Fitting an antibody to a helical patch of Med31

How do you cover a patch of oily side chains that has charges scattered all around it? A binder must shield the aromatic rings from water without stranding a charged group or crowding the backbone. That is the problem posed by this mostly helical site on Mediator of RNA polymerase II transcription subunit 31 (Med31) from Apansporoblastina.

The target sequence: MSGSRFERELEFVQLLCNPEYLRWLAHEGYFESEEFRSYLRYLEYWRRPEYSRFLSYPQCLAILERLNNGNVNDIMNNESLFSALGEQQYFIWLNKHREDWNKQ

The starting antibody, a pair of heavy and light variable domains: VH: QVQLQQSGPEVVKPGASVKMSCKASGYEFFLHFMHWVRQKPGQGLDWIGYILPLIDKTDYDEKFKGKATLTSDTSTSTAYMELSSLRSEDTAVYYCARALGGFRTKYILAYWGQGTLVTVSS VL: DIVMTQSPDSLAVSLGERVTMNCKSSQSLYSSSLQKNLLAWYQQKPGQSPKLLIYWASTRASGVPDRFSGSGSGTDFTLTISSVQAEDVAVYYCQQALTGPTFGGGTKLEIK

Here is the predicted structure of the unmutated complex.
């Protein structure tokens, strides 16, 4: 796996915890694309210990499981889940900005 | 705000290859379709192809298969097009353009770069 | 490939006039899954990149003035400029978005 591919997939699989991106993906027809659904199934490899150790937000694996095994509408209509994800997203954003400050 | 900044003009001889870039900002680069479009001098628009960086998916218009190669680098938010075996009739402005949204509007070209002029002359 | 044919090739009008230009596709552009006609219009001013005006045949893109409107369905489409202004001097292209995009040959708008 190339470093560029690894970094992209690491970023994307963790973005599944972001309710804004989930909502956008649904609105823009991503979950209706078989190519995209195959990609989500492919991302299940992040559940293997040799990959999951790199996850800063391992709760993304629970979201991924729900996307691959459940109804997307059940996820989108779950207000408690979206509330929790919204709080996590702000925390994720704050930590990401702290890292950018250190690189400056 | 979405911005697409393309690399500068190229002057090359017949038979050469050229690789041009399109640096994106203001959005999540890997989630969106990036297209390339050719415009020969004084002529209309020809679609070349697209790349969706998220899944490394490319698609090309038939006349550009084997001629154009689309790649991207998500770490720099940059899309690339390489044109091979250039001839004088390949002299044109080449645009990158981002789709309006996702799969529902993947062929609606909402945001355009400034274009890269490629001149092929002996 | 879906062939897009535009008419007229060029037209010249006075400021404030209503302008229509036509686009015809070689096959229907209606998508039953999206319930839309997958036709877009672009404006290209001299020396500039194309700019999206209309998509889905009749939906105005963000920031496009109300004087631009699109209509039509199936194979026959029209772009209308209700009151032409000086900055509307451009070539206008239609484009089918049902498959890999193809563009019409363009209609050049000039001011008398």
């Amino acid at each position: 796996m190339s470093g560029s591919r690894f970094e992209r997939e690491l970023e994307f699989v963790q973005l599944l915890c972001n309710p804004e991106y989930l909502r956008w993906l649904a609105h823009e027809g991503y979950f209706e694309s078989e190519e995209f659904r195959s990609y989500l199934r492919y991302l299940e490899y992040w559940r293997r210990p040799e990959y999951s150790r790199f996850l800063s937000y391992p709760q993304c694996l629970a979201i991924l499981e729900r996307l691959n095994n459940g109804n997307v509408n059940d996820i989108m209509n779950n207000e408690s889940l979206f509330s929790a994800l919204g709080e996590q997203q702000y925390f994720i954003w704050l930590n990401k900005h702290r890292e950018d400050w250190n690189k400056q | 705000q979405v911005q697409l900044q393309q690399s500068g003009p190229e002057v090359v001889k017949p038979g050469a290859s050229v690789k041009m870039s399109c640096k994106a900002s203001g959005y999540e680069f890997f989630l969106h379709f990036m297209h390339w479009v050719r415009q020969k001098p004084g002529q209309g628009l020809d679609w070349i192809g697209y790349i969706l960086p998220l899944i490394d998916k490319t698609d090309y218009d038939e006349k550009f298969k084997g001629k154009a190669t689309l790649t991207s680098d998500t770490s720099t938010s940059t899309a690339y097009m390489e044109l091979s075996s250039l001839r004088s009739e390949d002299t044109a402005v080449y645009y990158c353009a981002r789709a309006l949204g996702g799969f529902r509007t993947k062929y609606i070209l909402a945001y355009w770069g400034q274009g890269t002029l490629v001149t092929v002359s002996s | 490939d879906i062939v897009m044919t535009q008419s007229p090739d060029s037209l010249a009008v006075s400021l404030g006039e209503r302008v229509t230009m036509n686009c015809k596709s070689s096959q229907s552009l209606y998508s039953s899954s999206l319930q839309k006609n997958l036709l877009a219009w672009y404006q290209q001013k001299p020396g500039q990149s194309p700019k999206l005006l209309i998509y889905w045949a009749s939906t105005r893109a963000s920031g496009v003035p109300d004087r631009f409107s699109g209509s039509g369905s199936g194979t026959d489409f029209t772009l209308t400029i209700s009151s032409v202004q000086a900055e509307d001097v451009a070539v206008y292209y239609c484009q089918q978005a049902l498959t890999g995009p193809t563009f019409g040959g363009g209609t050049k708008l000039e001011i008398k």

Residues are numbered sequentially along each chain, not by an antibody scheme, and antibody residues are marked heavy or light. All structures here are computed, and the effect of each edit is inferred from how a model rates the interface, not measured. Each mutant is made from the best design so far and compared with it.

What happens with heavy R104N? This CDR-H3 arginine forms a salt bridge with target E32, rests against E28 and G29, and hydrogen-bonds to the backbones of H27 and E28.

Result: The edit is predicted to be tolerated, with no real gain, and is not kept. Asparagine loses the salt bridge and the G29 contact but preserves the hydrogen bonds, which suggests that the bridge contributes little.

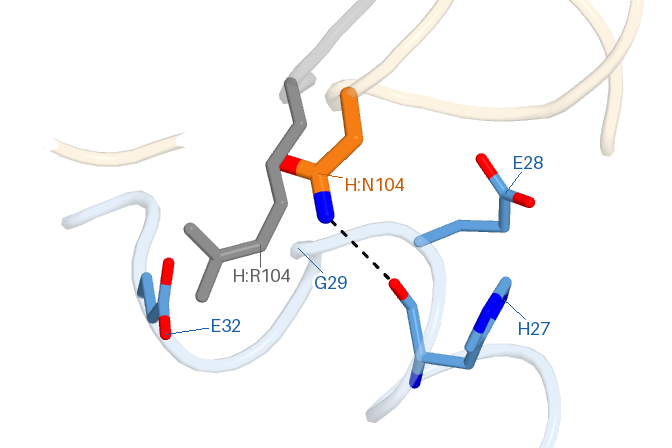
Heavy R104N beside target H27, E28, G29 and E32, with the old side chain gray, the new one orange and the target's residues blue. These views use one predicted model apiece and draw its polar contacts as dashes; a bond that most other predictions lack is treated as absent in the text.

Is there room for heavy G102L? The backbone of this CDR-H3 glycine hydrogen-bonds to target E28.

Result: Predicted binding is weaker. The antibody takes a different pose, with the leucine against target A84, E87 and Q88. The original arrangement probably needs glycine's small size or backbone freedom.

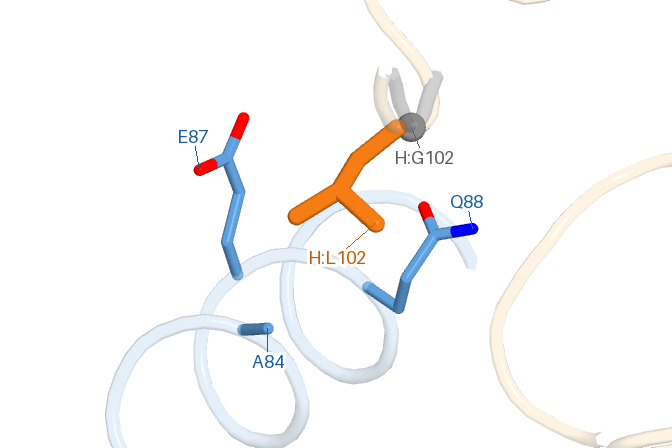
Heavy G102L with target A84, E87 and Q88, the earlier binder overlaid on the mutant's pose.

What about heavy G101I, next door? This glycine only grazes target W24 and E28.

Result: The edit is predicted to destabilize the complex severely, and no pose can be assigned with confidence. That leaves no contacts to interpret, though a branched side chain could plausibly distort the loop.

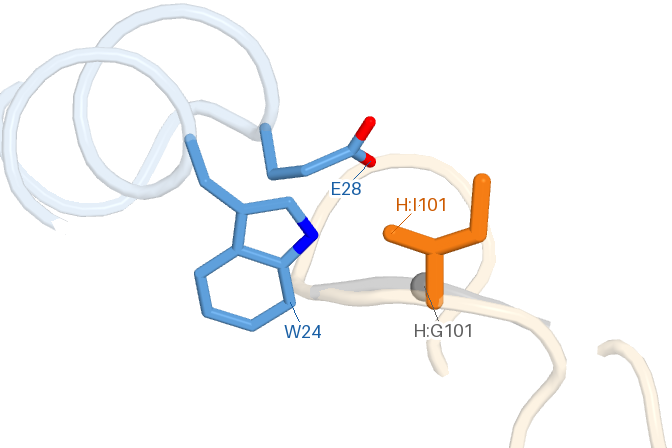
Heavy G101I with target W24 and E28.

How does heavy F30V fare? In CDR-H1, this phenylalanine lies across target R8, E11, F12 and L15.

Result: Predicted binding is about the same, so the starting design stays. Valine reaches only R8, and the hydrogen bond from the heavy P53 backbone to R8 disappears. Despite its broad contact, the ring seems dispensable.

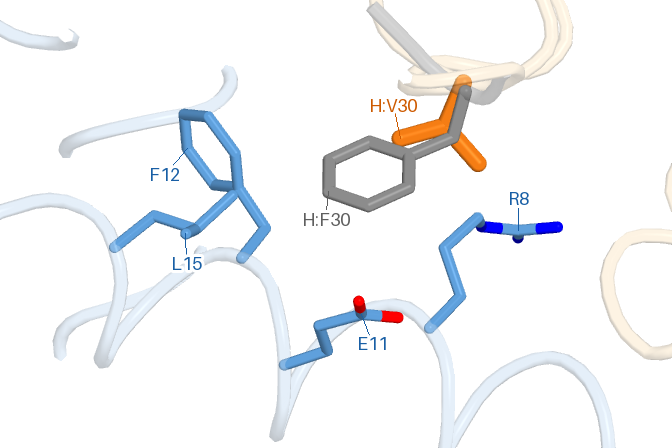
Heavy F30V with target R8, E11, F12 and L15.

And heavy F30M, which replaces the same ring with an unbranched side chain?

Result: This edit is predicted to stabilize the complex, and the mutant becomes the best design so far. Methionine touches target E11 and F12. It covers less than phenylalanine did, so the contacts alone do not explain the gain. Perhaps it fits more comfortably than a rigid ring while reaching farther than valine.

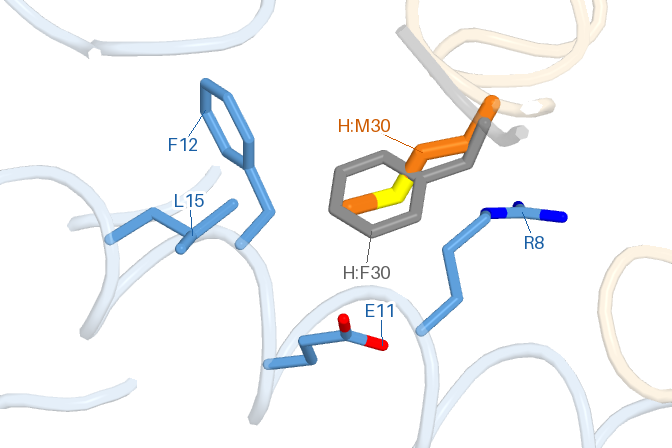
Heavy F30M with target R8, E11, F12 and L15.

With heavy M30 in place, what does heavy R104K do? Lysine carries the same charge as the arginine that pairs with target E32.

Result: Predicted binding hardly changes, and arginine stays. Lysine keeps the hydrogen bonds to target H27 and E28 and the contact with G29, but makes no bridge to E32. Heavy D56 also loses its salt bridge to target R8, so neither ion pair looks essential.

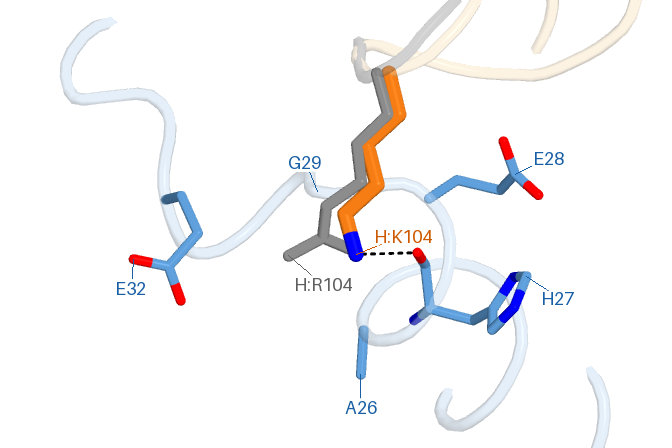
Heavy R104K with target A26, H27, E28, G29 and E32.

How does heavy R104N behave alongside heavy M30? It again replaces the partner of target E32 with a neutral amide.

Result: Once more it is predicted to be neutral and is set aside. The hydrogen bonds to the backbones of target H27 and E28 survive, and they may matter more than the positive charge.

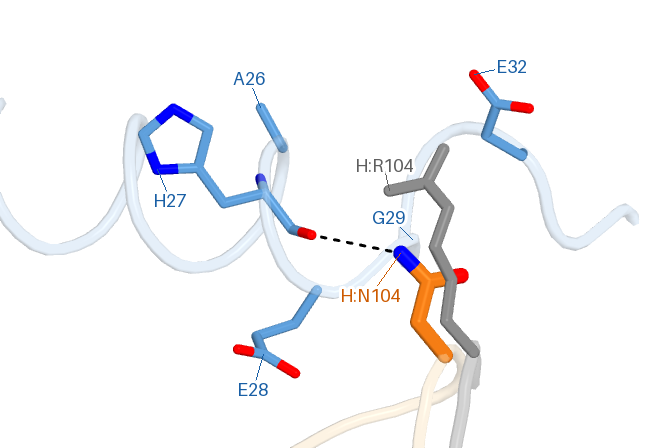
Heavy R104N in the heavy M30 background, with target A26, H27, E28, G29 and E32.

What does heavy L54R do in CDR-H2? The leucine nestles among target F12, F36 and Y39, and its backbone hydrogen-bonds to R8.

Result: Predicted binding is much weaker. Arginine touches F12 and Y39 and hydrogen-bonds to the latter, but the F36 contact and the bond to R8 are gone. Heavy M30 also comes away from target E11 and F12. Placing a long, charged side chain in an aromatic cluster probably costs more than the new hydrogen bond repays.

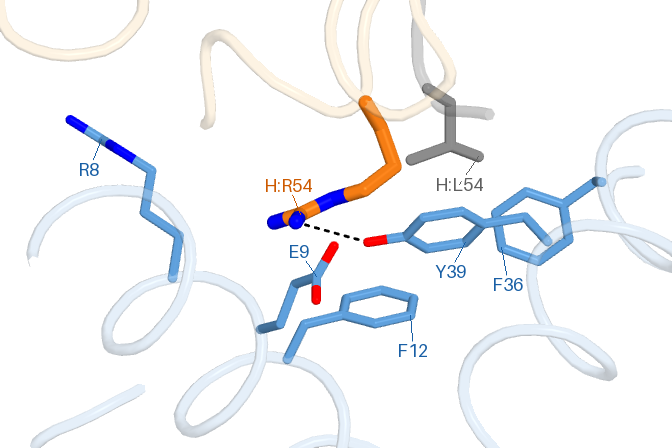
Heavy L54R with target R8, E9, F12, F36 and Y39.

How does heavy F103H compare? This CDR-H3 phenylalanine leans on target G29, Y30 and S33, and shares a backbone-to-backbone hydrogen bond with E28.

Result: The edit is predicted to be damaging. Histidine keeps all those contacts, so they offer no explanation. Its smaller, more polar ring may gain less from leaving water.

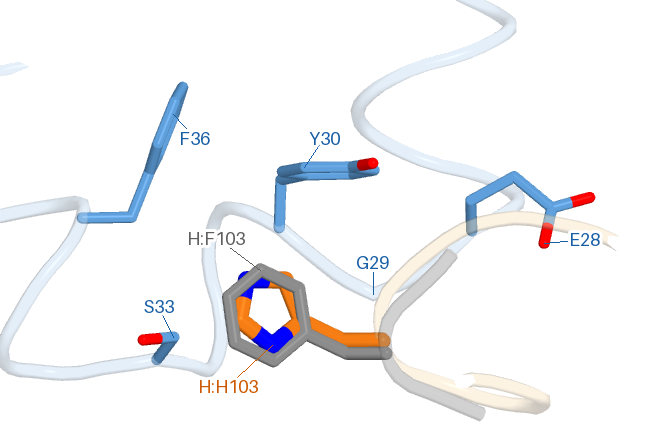
Heavy F103H with target E28, G29, Y30, S33 and F36.

What follows from heavy L31W? This CDR-H1 leucine sits among target F12, Y21 and W24, with a hydrogen bond from its backbone to Y30.

Result: The complex is predicted to be strongly destabilized. Tryptophan keeps those contacts and adds target L15 and L25, but heavy L54 loses its bond to R8 and its contact with Y39. The bulky ring probably pushes the neighboring loop out of position, so extra contact here comes at a price elsewhere.

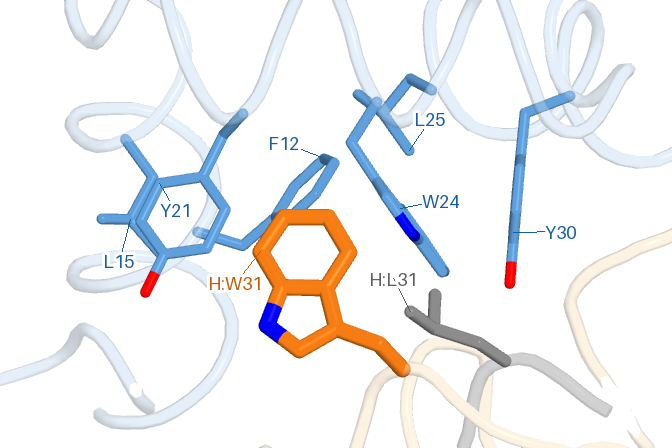
Heavy L31W with target F12, L15, Y21, W24, L25 and Y30.

What about heavy I55M? This CDR-H2 isoleucine touches only target Y39.

Result: The edit is predicted to be advantageous and joins heavy F30M in the best design so far. Methionine spreads across target E35, F36 and Y39, probably because its longer, flexible chain can follow the helix surface. The gain comes despite losing the salt bridge between heavy D56 and target R8.

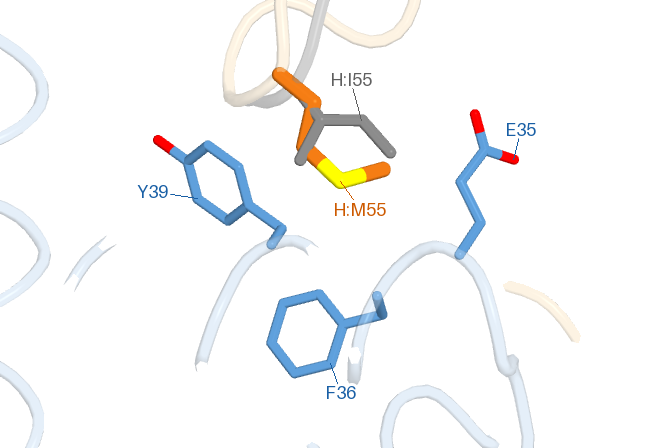
Heavy I55M with target E35, F36 and Y39.

Does heavy I108V matter? This CDR-H3 isoleucine has no consistent contact with the target.

Result: Predicted binding is essentially unchanged, and the edit is not kept. Valine also stays clear of the target, and the loop seems able to spare the carbon.

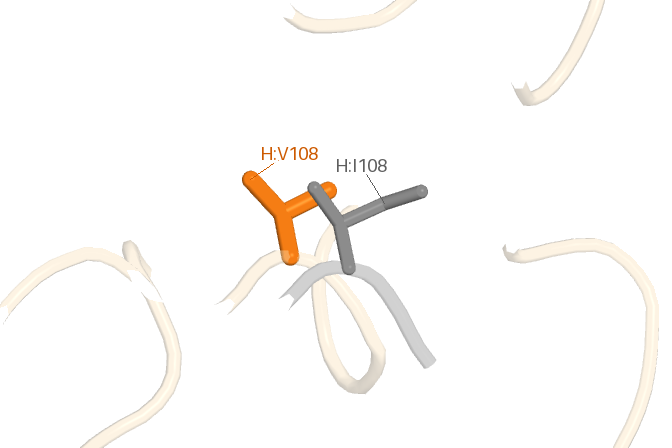
Heavy I108V, with no target residue near enough to draw.

What happens with heavy F103A? In the best design so far, the phenylalanine reaches target F36 as well as G29, Y30 and S33.

Result: The edit is predicted to destabilize the complex. Alanine retains only the backbone bond to target E28. Heavy F33 now touches target Y30, while heavy L54 loses F36. The ring appears both to cover this surface and to support the packing nearby.

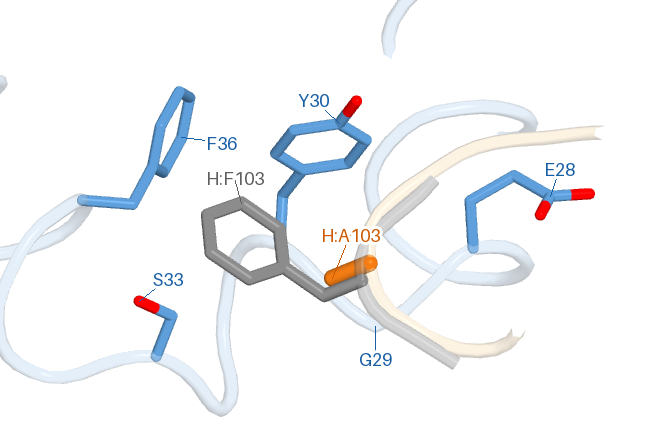
Heavy F103A with target E28, G29, Y30, S33 and F36.

What does light S33K do? This CDR-L1 serine makes no lasting contact with the target.

Result: The lysine is predicted to be tolerated, without benefit, and is not carried forward. It reaches target E32 but forms no salt bridge. A loose contact at the rim is probably worth little.

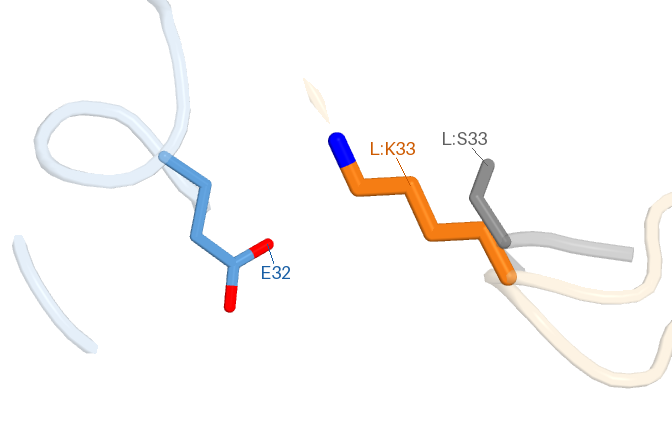
Light S33K with target E32.

How about heavy H32Y? This CDR-H1 histidine lies against target W24.

Result: Predicted binding stays level, so histidine remains. Tyrosine meets the same tryptophan and finds no new partner, suggesting that either ring will serve.

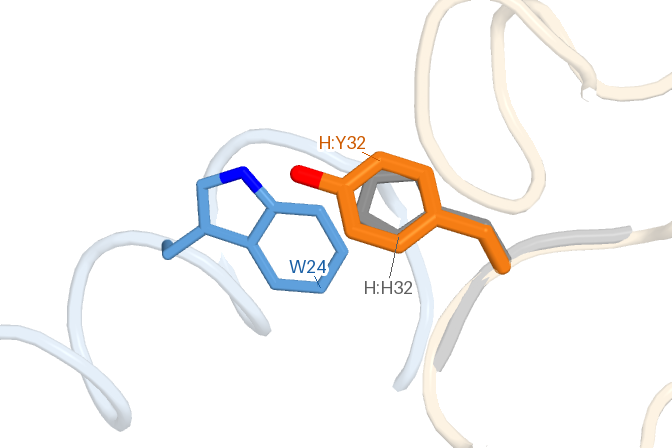
Heavy H32Y with target W24.

What if heavy R104E reverses the charge of the arginine that bridges to target E32 and bonds to H27 and E28?

Result: Weaker binding is predicted. Glutamate keeps the backbone bond to E28 and the contact with G29, but loses the salt bridge, the packing against E28 and the H27 hydrogen bond. Since asparagine and lysine manage without the bridge, the likelier causes are the missing H27 bond and repulsion from target E28 and E32.

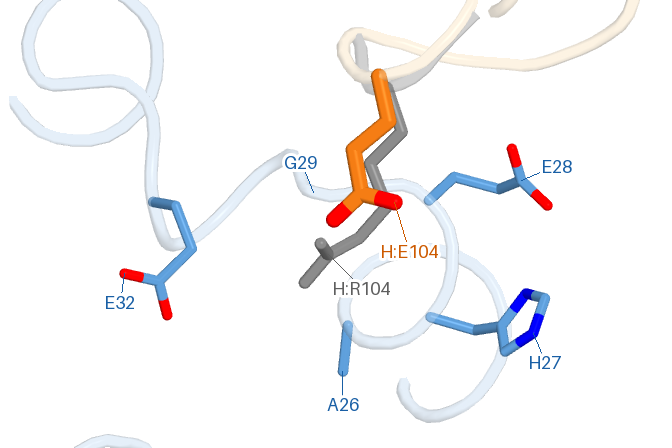
Heavy R104E with target A26, H27, E28, G29 and E32.

How does heavy F103S fare, putting a small polar group where the ring meets target G29, Y30, S33 and F36?

Result: Serine is predicted to be damaging. It holds only G29 and the backbone bond to E28. As with alanine, heavy F33 meets target Y30 and heavy L54 lets go of F36. Together, the substitutions here point to a need for both size and nonpolar character.

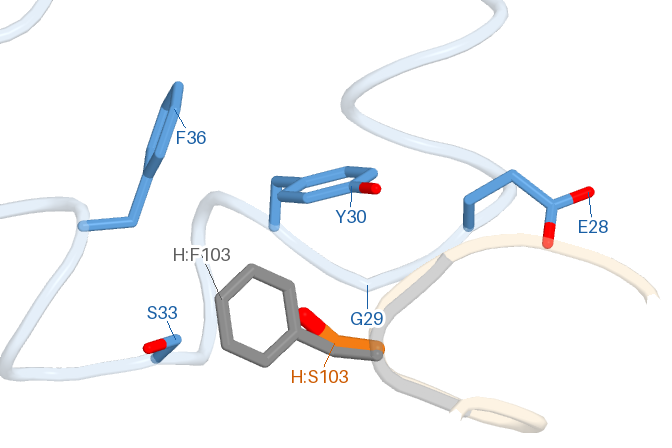
Heavy F103S with target E28, G29, Y30, S33 and F36.

The best design overall is heavy F30M+I55M. Its interface is modelled with confidence, and its predicted binding is much stronger than that of the starting antibody.

Its sequence: VH: QVQLQQSGPEVVKPGASVKMSCKASGYEFMLHFMHWVRQKPGQGLDWIGYILPLMDKTDYDEKFKGKATLTSDTSTSTAYMELSSLRSEDTAVYYCARALGGFRTKYILAYWGQGTLVTVSS VL: DIVMTQSPDSLAVSLGERVTMNCKSSQSLYSSSLQKNLLAWYQQKPGQSPKLLIYWASTRASGVPDRFSGSGSGTDFTLTISSVQAEDVAVYYCQQALTGPTFGGGTKLEIK

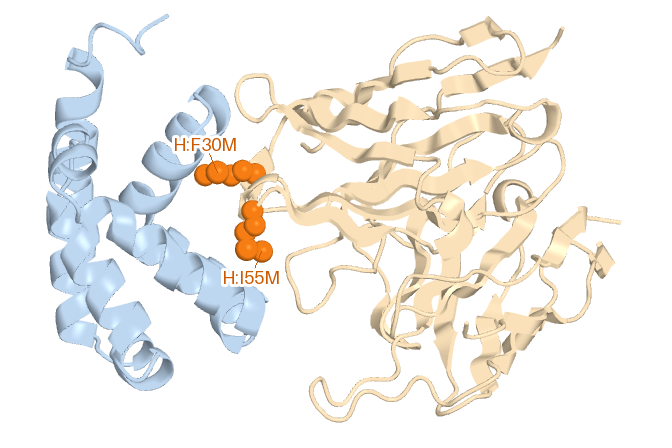
The final complex, with the target pale blue, the antibody pale orange and the side chains that differ from the start as orange spheres.

So what does this target want? The predictions favor a heavy-chain interface of well-fitted nonpolar side chains. Leucines at heavy 31 and 54 sit among target F12, Y21, W24, F36 and Y39, with flexible methionines alongside at heavy 30 and 55. Heavy 103 does best with phenylalanine, and heavy 32 accepts histidine or tyrosine against target W24.

In CDR-H3, they favor glycines at heavy 101 and 102, backbone hydrogen bonds to target E28, and a residue at heavy 104 that can bond to the backbone of target H27, whether arginine, lysine or asparagine. The salt bridges to target R8 and E32 appear optional. The edits they argue against are bulk at the two glycines, an oversized ring at heavy 31, a long charged side chain at heavy 54, a small or polar one at heavy 103, and an acid at heavy 104.